The target is a CSD domain-containing protein from Legionellales.

Target sequence: MSIKSIIQRLKDLFCKTSRMSGIIKFFDRKKRFGFIVSGNNEYFFHAAATDPRDFKALQDGQAVTFTITKGKKGPQADKIEIVR

Starting antibody Fv, numbered sequentially along each chain: VH: EVQLLESGGGLVQPGGSLRLSCAASGFTIDDYYMSWVRQAPGKGLEWVSSIIGEYDSIYYADSVKGRFTISRDNSKNTLYLQMNSLRAEDTAVYYCARGELDDGTVRGGLDVWGQGTTVTVSS VL: QAVLTQPASLSASPGASASLTCTLRSGLNVGGRAIYWYQQKPGSPPQYLLRYGSDSDKQQGSGVPSRFSGSKDASANAGILLISGLQSEDEADYYCMIKYYSTHVFGGGTKLTVL

Modelled complex:
């Protein structure tokens, strides 16, 4: 294993995005957007930030995990996964 | 006929700025998933940014975050890409592309493409 | 590791079939995902060919001949673009694409030569 390979593995480890847990507070199926509550915060999301296979499971009260990314109006949720 | 026409490309020095436009005809851009995709000379396709839905859900590739801003003007049926802090590696043909929103999901398939506009970042 | 891997080149004879693969990296599953395919000829923008998710979830691009079709090879974790009855005008670069959450990821492309 080269020194270059070791450095790349360390970079990959430290670039992991923190995943959060939350509950879908609200999802508008026609407009394809909603909000996730996590702790004392709410995060906007669009269905584009979910796996297409999970679209039918998106509903109020659904437990999810997600990452935060910069959005137009502040932090928004991305890489949204259904907790089954 | 559905059409996308890009403009605003040109030669710019590193650190410079350009604003690309994409005029759409034959459909209303706020009903669709609109994207910018670029292609460096002799290279493959790279997604740059998308704007989706009536609430302007906006996403960027990591390589352009903080430097590029996607926007649209629905009254002019036009998509924009403001490119700041340009680097040599941003040299590419920039395509405007339309993605369908289907009933069940946001699939993101890019079914209509413009002809592209060329951005060259060079000293 | 690239998210989508395509062979750099492929050659096939006129009238034959070409099978172009798009392999997802370890940790992603081709099952349940739509794979999008694009054709690009020199000096031209990409053109949408088709998407394939399953036999009940597929779409042919407008004006794209039926000799272009999509499928999957689950054991290889790959999407497949099949081009039958190859014609000289099929010589082009072919890209696959998937939606990965908020992002779109393209393969590196395959140059198809018809000879």
């Amino acid at each position: 294993m080269s020194i270059k390979s070791i450095i790349q593995r360390l970079k990959d480890l430290f670039c992991k995005t923190s995943r959060m847990s939350g509950i879908i507070k609200f999802f508008d199926r026609k407009k394809r957007f909603g909000f996730i509550v996590s702790g004392n915060n709410e995060y906007f999301f669009h269905a584009a930030a979910t796996d297409p296979r999970d679209f039918k499971a998106l509903q109020d009260g659904q437990a999810v995990t997600f990452t935060i990314t910069k959005g137009k109006k502040g932090p928004q949720a991305d890489k949204i996964e259904i907790v089954r | 006929e559905v059409q996308l026409l890009e403009s605003g490309g040109g030669l710019v020095q590193p650190g410079g700025s350009l604003r690309l436009s994409c005029a759409a005809s034959g459909f209303t851009i706020d009903d669709y998933y609109m994207s910018w995709v670029r292609q460096a000379p002799g290279k493959g396709l790279e997604w740059v940014s998308s704007i989706i839905g009536e609430y302007d859900s906006i996403y960027y590739a990591d390589s352009v975050k903080g430097r590029f801003t996607i926007s649209r003007d629905n009254s002019k049926n036009t998509l924009y890409l403001q490119m700041n802090s340009l680097r040599a590696e941003d040299t590419a043909v920039y395509y405007c592309a339309r993605g369908e929103l289907d009933d069940g999901t946001v699939r993101g398939g890019l079914d209509v493409w413009g002809q592209g506009t060329t951005v060259t970042v060079s000293s | 590791q690239a998210v989508l891997t395509q062979p750099a080149s492929l050659s096939a004879s006129p009238g034959a079939s070409a099978s172009l693969t798009c392999t997802l990296r370890s940790g992603l599953n081709v099952g349940g995902r739509a794979i999008y395919w694009y054709q690009q000829k020199p000096g031209s923008p990409p053109q949408y060919l088709l998407r394939y998710g399953s036999d009940s979830d597929k779409q042919q691009g407008s004006g794209v001949p039926s000799r272009f079709s999509g499928s999957k090879d689950a054991s290889a974790n790959a999407g497949i673009l099949l081009i039958s009855g190859l014609q000289s005008e099929d010589e082009a670069d072919y890209y696959c694409m998937i939606k990965y959450y908020s992002t779109h990821v393209f393969g590196g492309g395959t140059k198809l030569t018809v000879l």

All structures and outcomes here are computed predictions, untested by experiment.

Q: VL Lys99, in CDR-L3, rests against target Ala48 and hydrogen-bonds to the backbones of Ala48 and Thr50. What does VL p.Lys99Leu do?

A: It is predicted to destabilize the complex. No reliable binding arrangement emerges, perhaps because leucine's side chain cannot donate those hydrogen bonds.

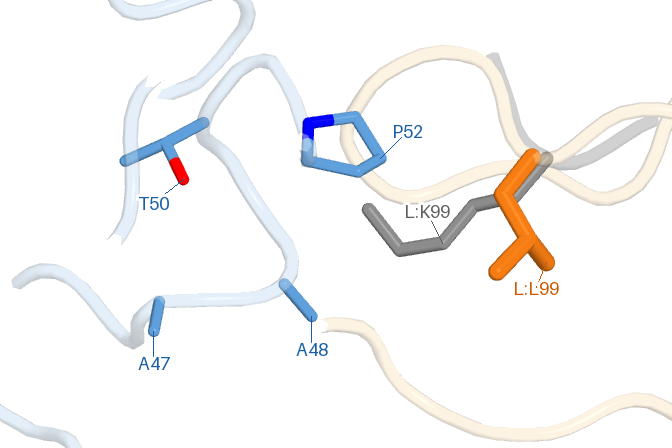
VL p.Lys99Leu (old side chain gray, new orange) beside target Ala48, Thr50 and Pro52 (blue). Here and below, any dashes link polar atoms that lie close in one sampled model; the description keeps to bonds found in a majority of the models.

Q: VH Ser57 touches target His46, while VL Ser102 hydrogen-bonds to target Asp78 and, backbone to backbone, Ala48. How does VH p.Ser57Asp/VL p.Ser102Asp fare?

A: Strong destabilization is predicted, and the antibody's placement becomes uncertain. Repulsion between VL Asp102 and target Asp78 is plausible, though either substitution could be responsible.

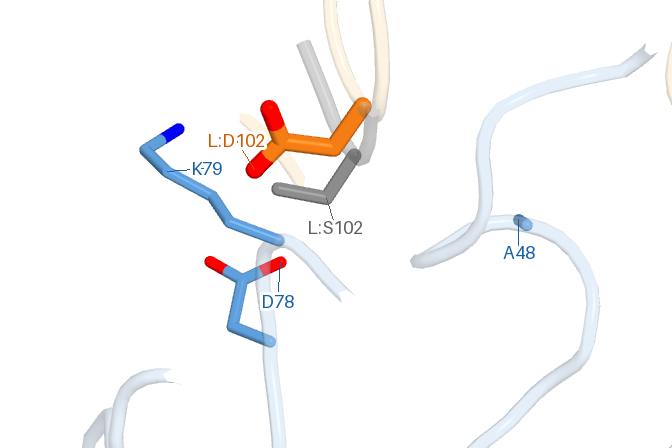
VL p.Ser102Asp with target Ala48, Asp78 and Lys79.

Q: VH Tyr55 contacts target Phe33. VL Tyr101 lies against target Ala49, Thr50, Asp51, Lys79 and Glu81, hydrogen-bonding to the last. What follows from VH p.Tyr55Phe/VL p.Tyr101Phe?

A: The pair is predicted to stabilize the complex, and this variant becomes the parent sequence. VH Phe55 also reaches target Phe44, while VL Phe101 keeps its packing without the hydrogen bond. VH Thr105 trades contact with target Pro52 for a backbone hydrogen bond to Arg32. Rings without hydroxyls may be easier to bury, but the two effects are not separated here.

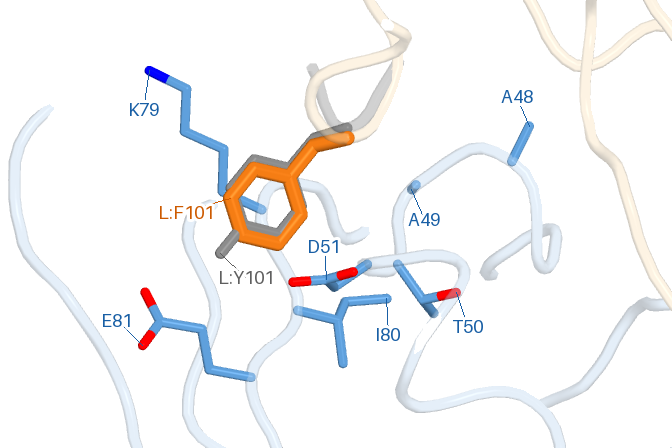
VL p.Tyr101Phe with target Ala49, Asp51, Lys79 and Glu81.

Q: VH Ile52, in CDR-H2, sits against target His46. What is the effect of VH p.Ile52Val?

A: Stabilization is predicted, and the substitution is carried forward. Valine still touches target His46. A smaller side chain may fit more comfortably, but the contacts do not explain the gain.

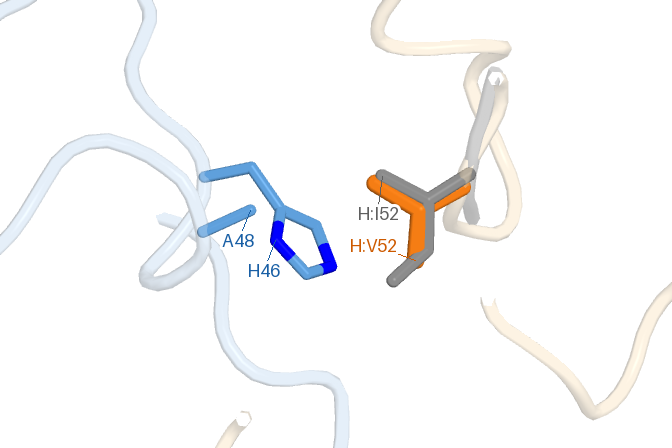
VH p.Ile52Val with target His46 and Ala48.

Q: VH Val52 touches target His46, and the VL Gly31 backbone hydrogen-bonds to target Arg53. What about VH p.Val52Thr/VL p.Gly31Glu?

A: Together they are predicted to destabilize the complex greatly. Threonine retains the His46 contact, but glutamate only grazes Arg53, and interactions with target Lys31, Arg32 and Thr50 disappear elsewhere. Added polarity at VH 52 or lost glycine flexibility could be the cause.

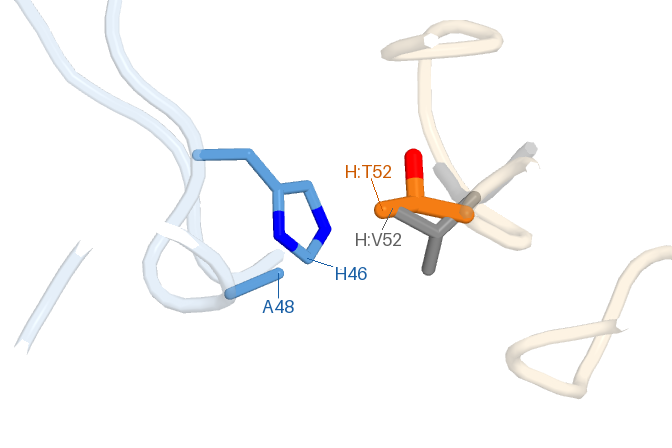
VH p.Val52Thr with target His46 and Ala48.

Q: VL Phe101 spans target Ala49, Thr50, Asp51, Lys79 and Glu81. How does VL p.Phe101Leu compare?

A: The modelled complex is less stable. Leucine loses target Ala49, and among other shifts VH Ile58 leaves target Lys72. A broad ring probably covers this patch better than a branched chain.

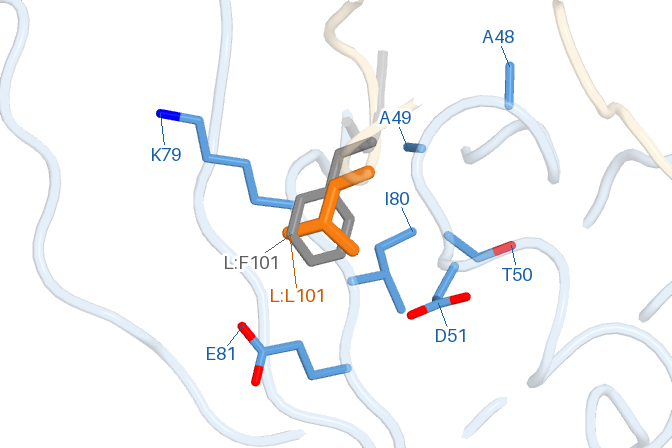
VL p.Phe101Leu with target Ala49, Asp51, Lys79 and Glu81.

Q: VH Tyr59 touches target Ala49, part of the patch under VL Phe101. What comes of VH p.Tyr59Asn/VL p.Phe101Asp?

A: A large loss of stability is predicted, with no dependable model of the interface. Likely contributors are the removal of two rings and a new negative charge near target Asp51 and Glu81.

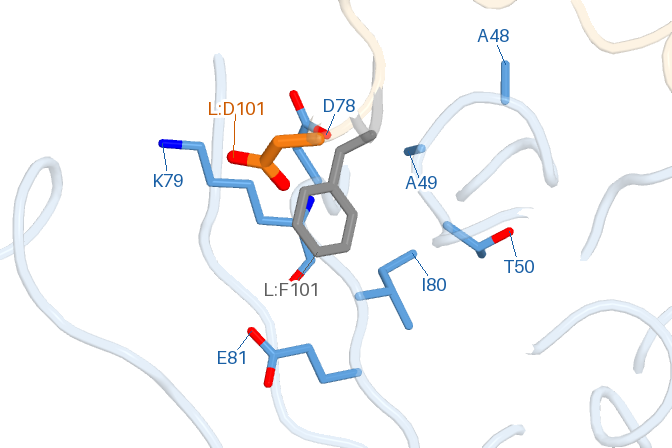
VL p.Phe101Asp, overlaid on the parent's pose, with target Ala49, Asp78, Lys79 and Glu81.

Q: VL Lys99 bonds to the target backbone at Ala48 and Thr50, and VL Phe101 reaches target Glu81. What does VL p.Lys99Leu/p.Phe101Tyr do?

A: It is predicted to destabilize the complex. Tyrosine regains the Glu81 hydrogen bond, while leucine touches only target Pro52. The lost backbone bonds may matter, as the leucine-only variant suggests.

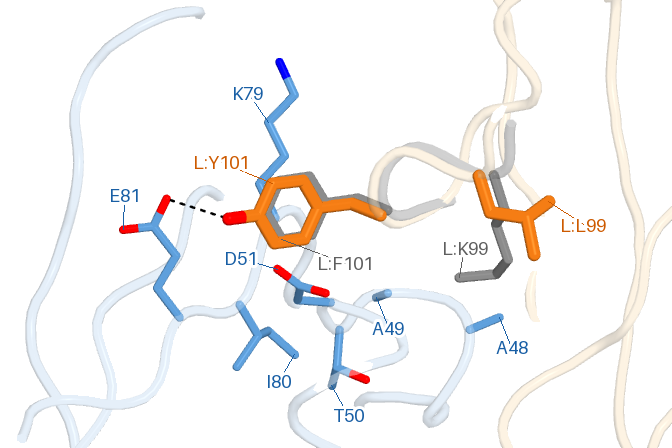
VL p.Lys99Leu/p.Phe101Tyr with target Ala48, Thr50 and Glu81.

Q: VH Ile58 contacts target Lys72 and bonds through its backbone to Gln76, while VH Leu101 brushes target Arg32. How does VH p.Ile58Thr/p.Leu101His fare?

A: The computed complex is more stable, making this variant the parent sequence. Threonine keeps only the Gln76 bond, and histidine has no lasting target contact. VH Val106 replaces VH Thr105 against target Phe55, and VH Ser57 leaves target His46. Polar residues may suit these sites, but the contacts offer no clear explanation.

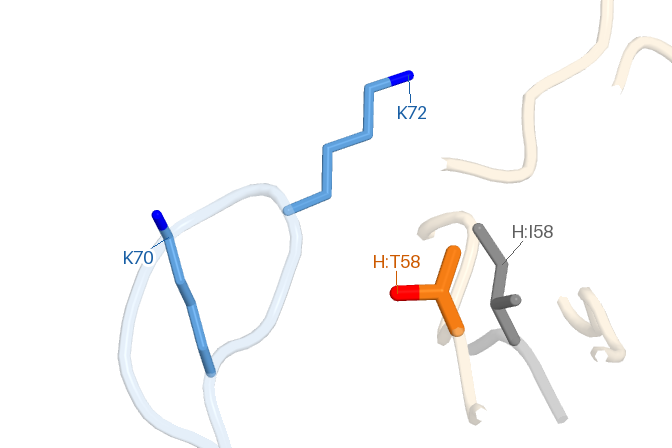
VH p.Ile58Thr with target Lys70 and Lys72.

Q: VH Thr105, in CDR-H3, now only skims target Arg32. What happens with VH p.Thr105Asp?

A: Predicted stability is about the same, so the parent sequence stays. Aspartate lightly touches target Pro52 and Phe55 and forms no salt bridge, suggesting that this side chain contributes little.

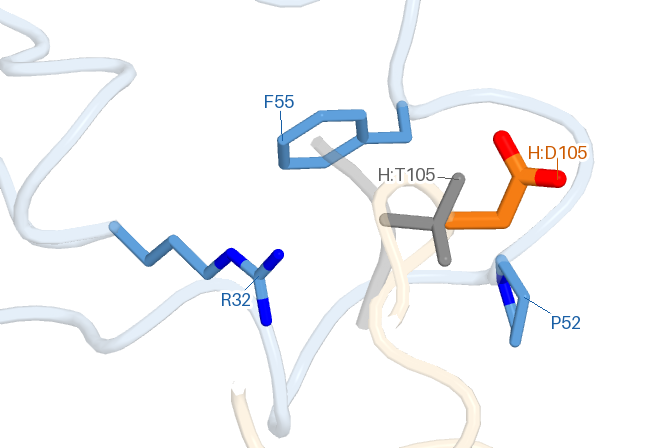
VH p.Thr105Asp with target Arg32, Pro52 and Phe55.

Q: VL Lys99 now also touches target Pro52, and VL Phe101 also touches target Ile80. What does VL p.Lys99Leu/p.Phe101Tyr do in this background?

A: Destabilization is again predicted. Leucine keeps only Pro52, and tyrosine bonds to target Glu81 but loses Ile80. A new salt bridge from VH Asp102 to target Arg32 apparently cannot offset the losses.

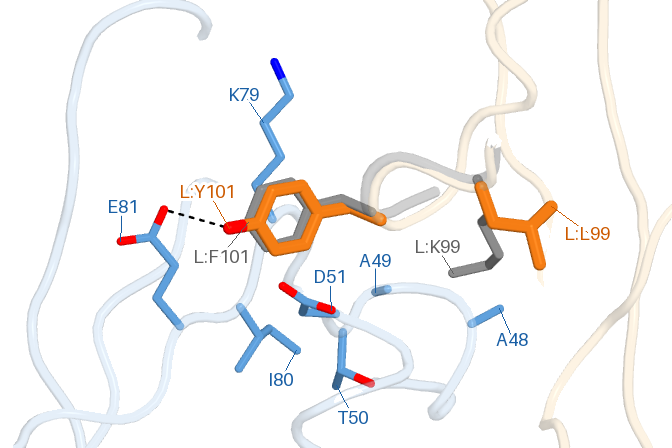
VL p.Lys99Leu/p.Phe101Tyr with target Ala48, Thr50, Ile80 and Glu81.

Q: VL Arg33 lies against target Arg53 despite their like charges, and VL Phe101 covers the patch including target Ile80. What about VL p.Arg33Tyr/p.Phe101Tyr?

A: The pair is predicted to destabilize the complex severely. VL Tyr33 has no persistent target contact, although the VL Gly32 backbone bonds to Arg53. VL Tyr101 exchanges Ile80 packing for the target Glu81 bond. Lost packing at both sites may add up.

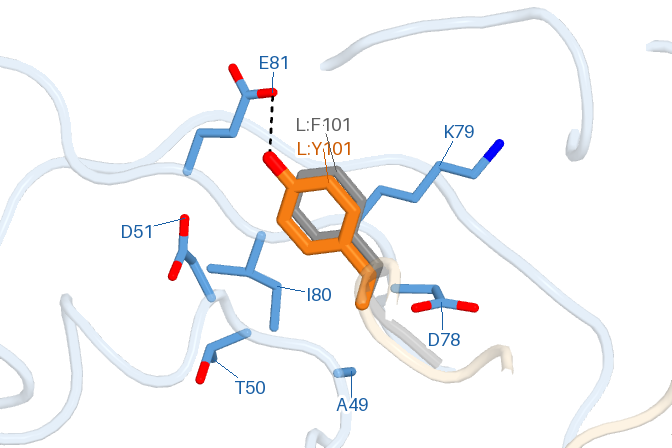
VL p.Phe101Tyr with target Lys79, Ile80 and Glu81.

Q: VL His104, in CDR-L3, makes no consistent contact with the target. What is the effect of VL p.His104Leu?

A: The prediction is essentially neutral, and the parent sequence is retained. Leucine also stays clear of the target, which probably explains why.

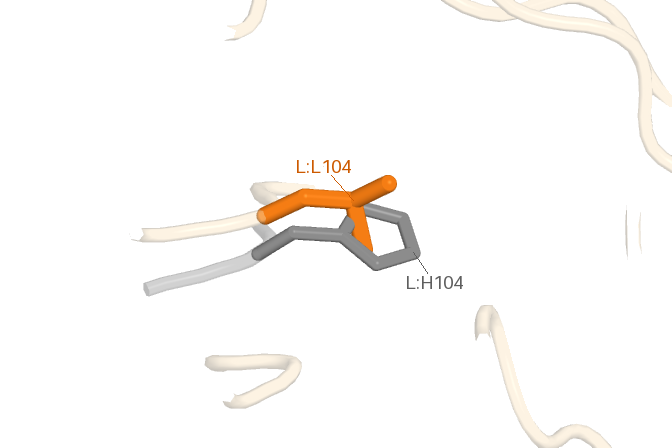
VL p.His104Leu, with no target residue near enough to draw.

Q: VL Gly32, in CDR-L1, just reaches target Arg53. How does VL p.Gly32Lys fare?

A: It is predicted to destabilize the complex. Lysine settles against Arg53, while VL Arg33 gives up that packing and gains a salt bridge to target Asp51. Crowded positive charges or lost backbone freedom may outweigh that bridge.

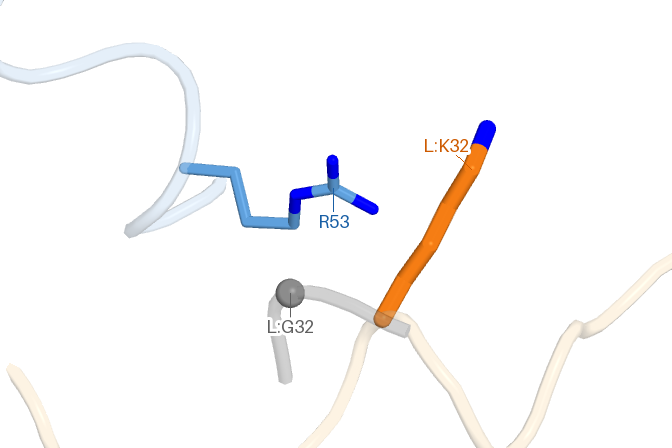
VL p.Gly32Lys with target Arg53.

Q: VH Asp56, in CDR-H2, forms a salt bridge with target Lys72. What does VH p.Asp56Glu do?

A: Computed stability hardly changes, and aspartate is kept. Glutamate makes the same bridge, presumably because the flexible lysine accommodates either length.

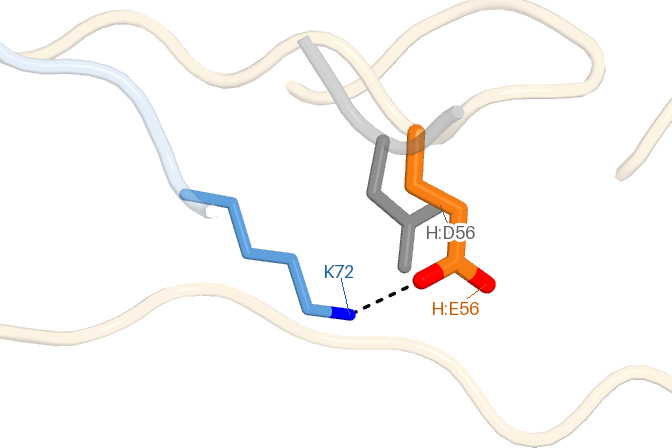
VH p.Asp56Glu with target Lys72.

Q: VH Phe55 rests on target Phe33 and Phe44, and VL Arg33 on target Arg53. What follows from VH p.Phe55His/VL p.Arg33Tyr?

A: A less stable complex is predicted. Histidine retains both aromatic partners, but tyrosine disengages. VH Ser57 regains target His46, and the VL Gly32 backbone bonds to Arg53. Either the more polar ring or the lost arginine packing could be responsible.

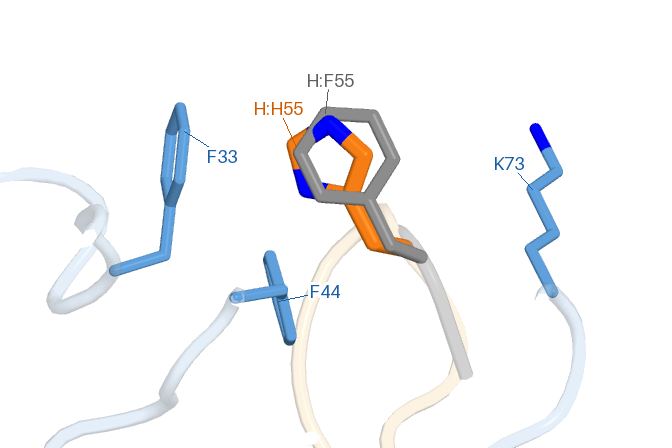
VH p.Phe55His with target Phe33, Phe44 and Lys73.

Q: With VL Arg33 against target Arg53, what does VL p.Arg33Tyr do alone?

A: It is predicted to destabilize the complex. Tyrosine finds no steady partner, so arginine's packing seems worth its charge penalty. This could account for the preceding variant's loss, leaving VH His55 unresolved. The larger loss when VL Tyr101 is added suggests that phenylalanine is preferable there.

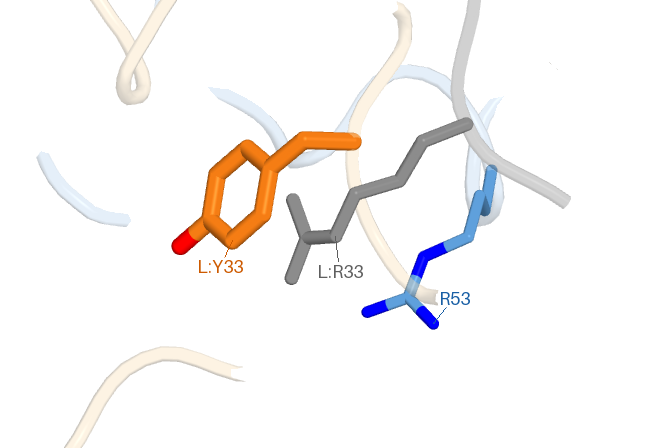
VL p.Arg33Tyr with target Arg53.

The best design carries VH p.Ile52Val/p.Tyr55Phe/p.Ile58Thr/p.Leu101His and VL p.Tyr101Phe. It is predicted to form a much more stable complex than the starting antibody, with moderate confidence in the modelled interface.

Final sequence: VH: EVQLLESGGGLVQPGGSLRLSCAASGFTIDDYYMSWVRQAPGKGLEWVSSIVGEFDSTYYADSVKGRFTISRDNSKNTLYLQMNSLRAEDTAVYYCARGEHDDGTVRGGLDVWGQGTTVTVSS VL: QAVLTQPASLSASPGASASLTCTLRSGLNVGGRAIYWYQQKPGSPPQYLLRYGSDSDKQQGSGVPSRFSGSKDASANAGILLISGLQSEDEADYYCMIKYFSTHVFGGGTKLTVL

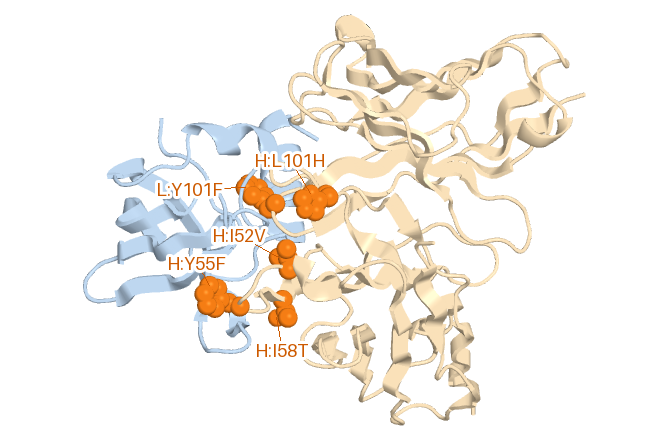
The final complex, with the target pale blue, the antibody pale orange and the substituted side chains as orange spheres.

Against this target, the predictions favor a CDR-L3 with lysine at VL 99 to bond to the target backbone at Ala48 and Thr50, and phenylalanine at VL 101 to span target Ala49 to Asp51 and Lys79 to Glu81. A small, neutral hydrogen-bonding residue appears to suit VL 102, beside target Asp78. In CDR-L1, they favor keeping VL Gly32 and VL Arg33 near target Arg53.

In CDR-H2, they favor valine at VH 52 against target His46, and accept either acid at VH 56 opposite target Lys72. The best design also places a ring at VH 55 on target Phe33 and Phe44, and polar residues at VH 58 and 101, though none is tested alone.

The predictions argue against leucine at VL 99, loss of the VL 101 ring and extra positive charge beside target Arg53. Less certainly, since each comes paired with another substitution, they also disfavor acids at VL 31, 101 and 102 and at VH 57.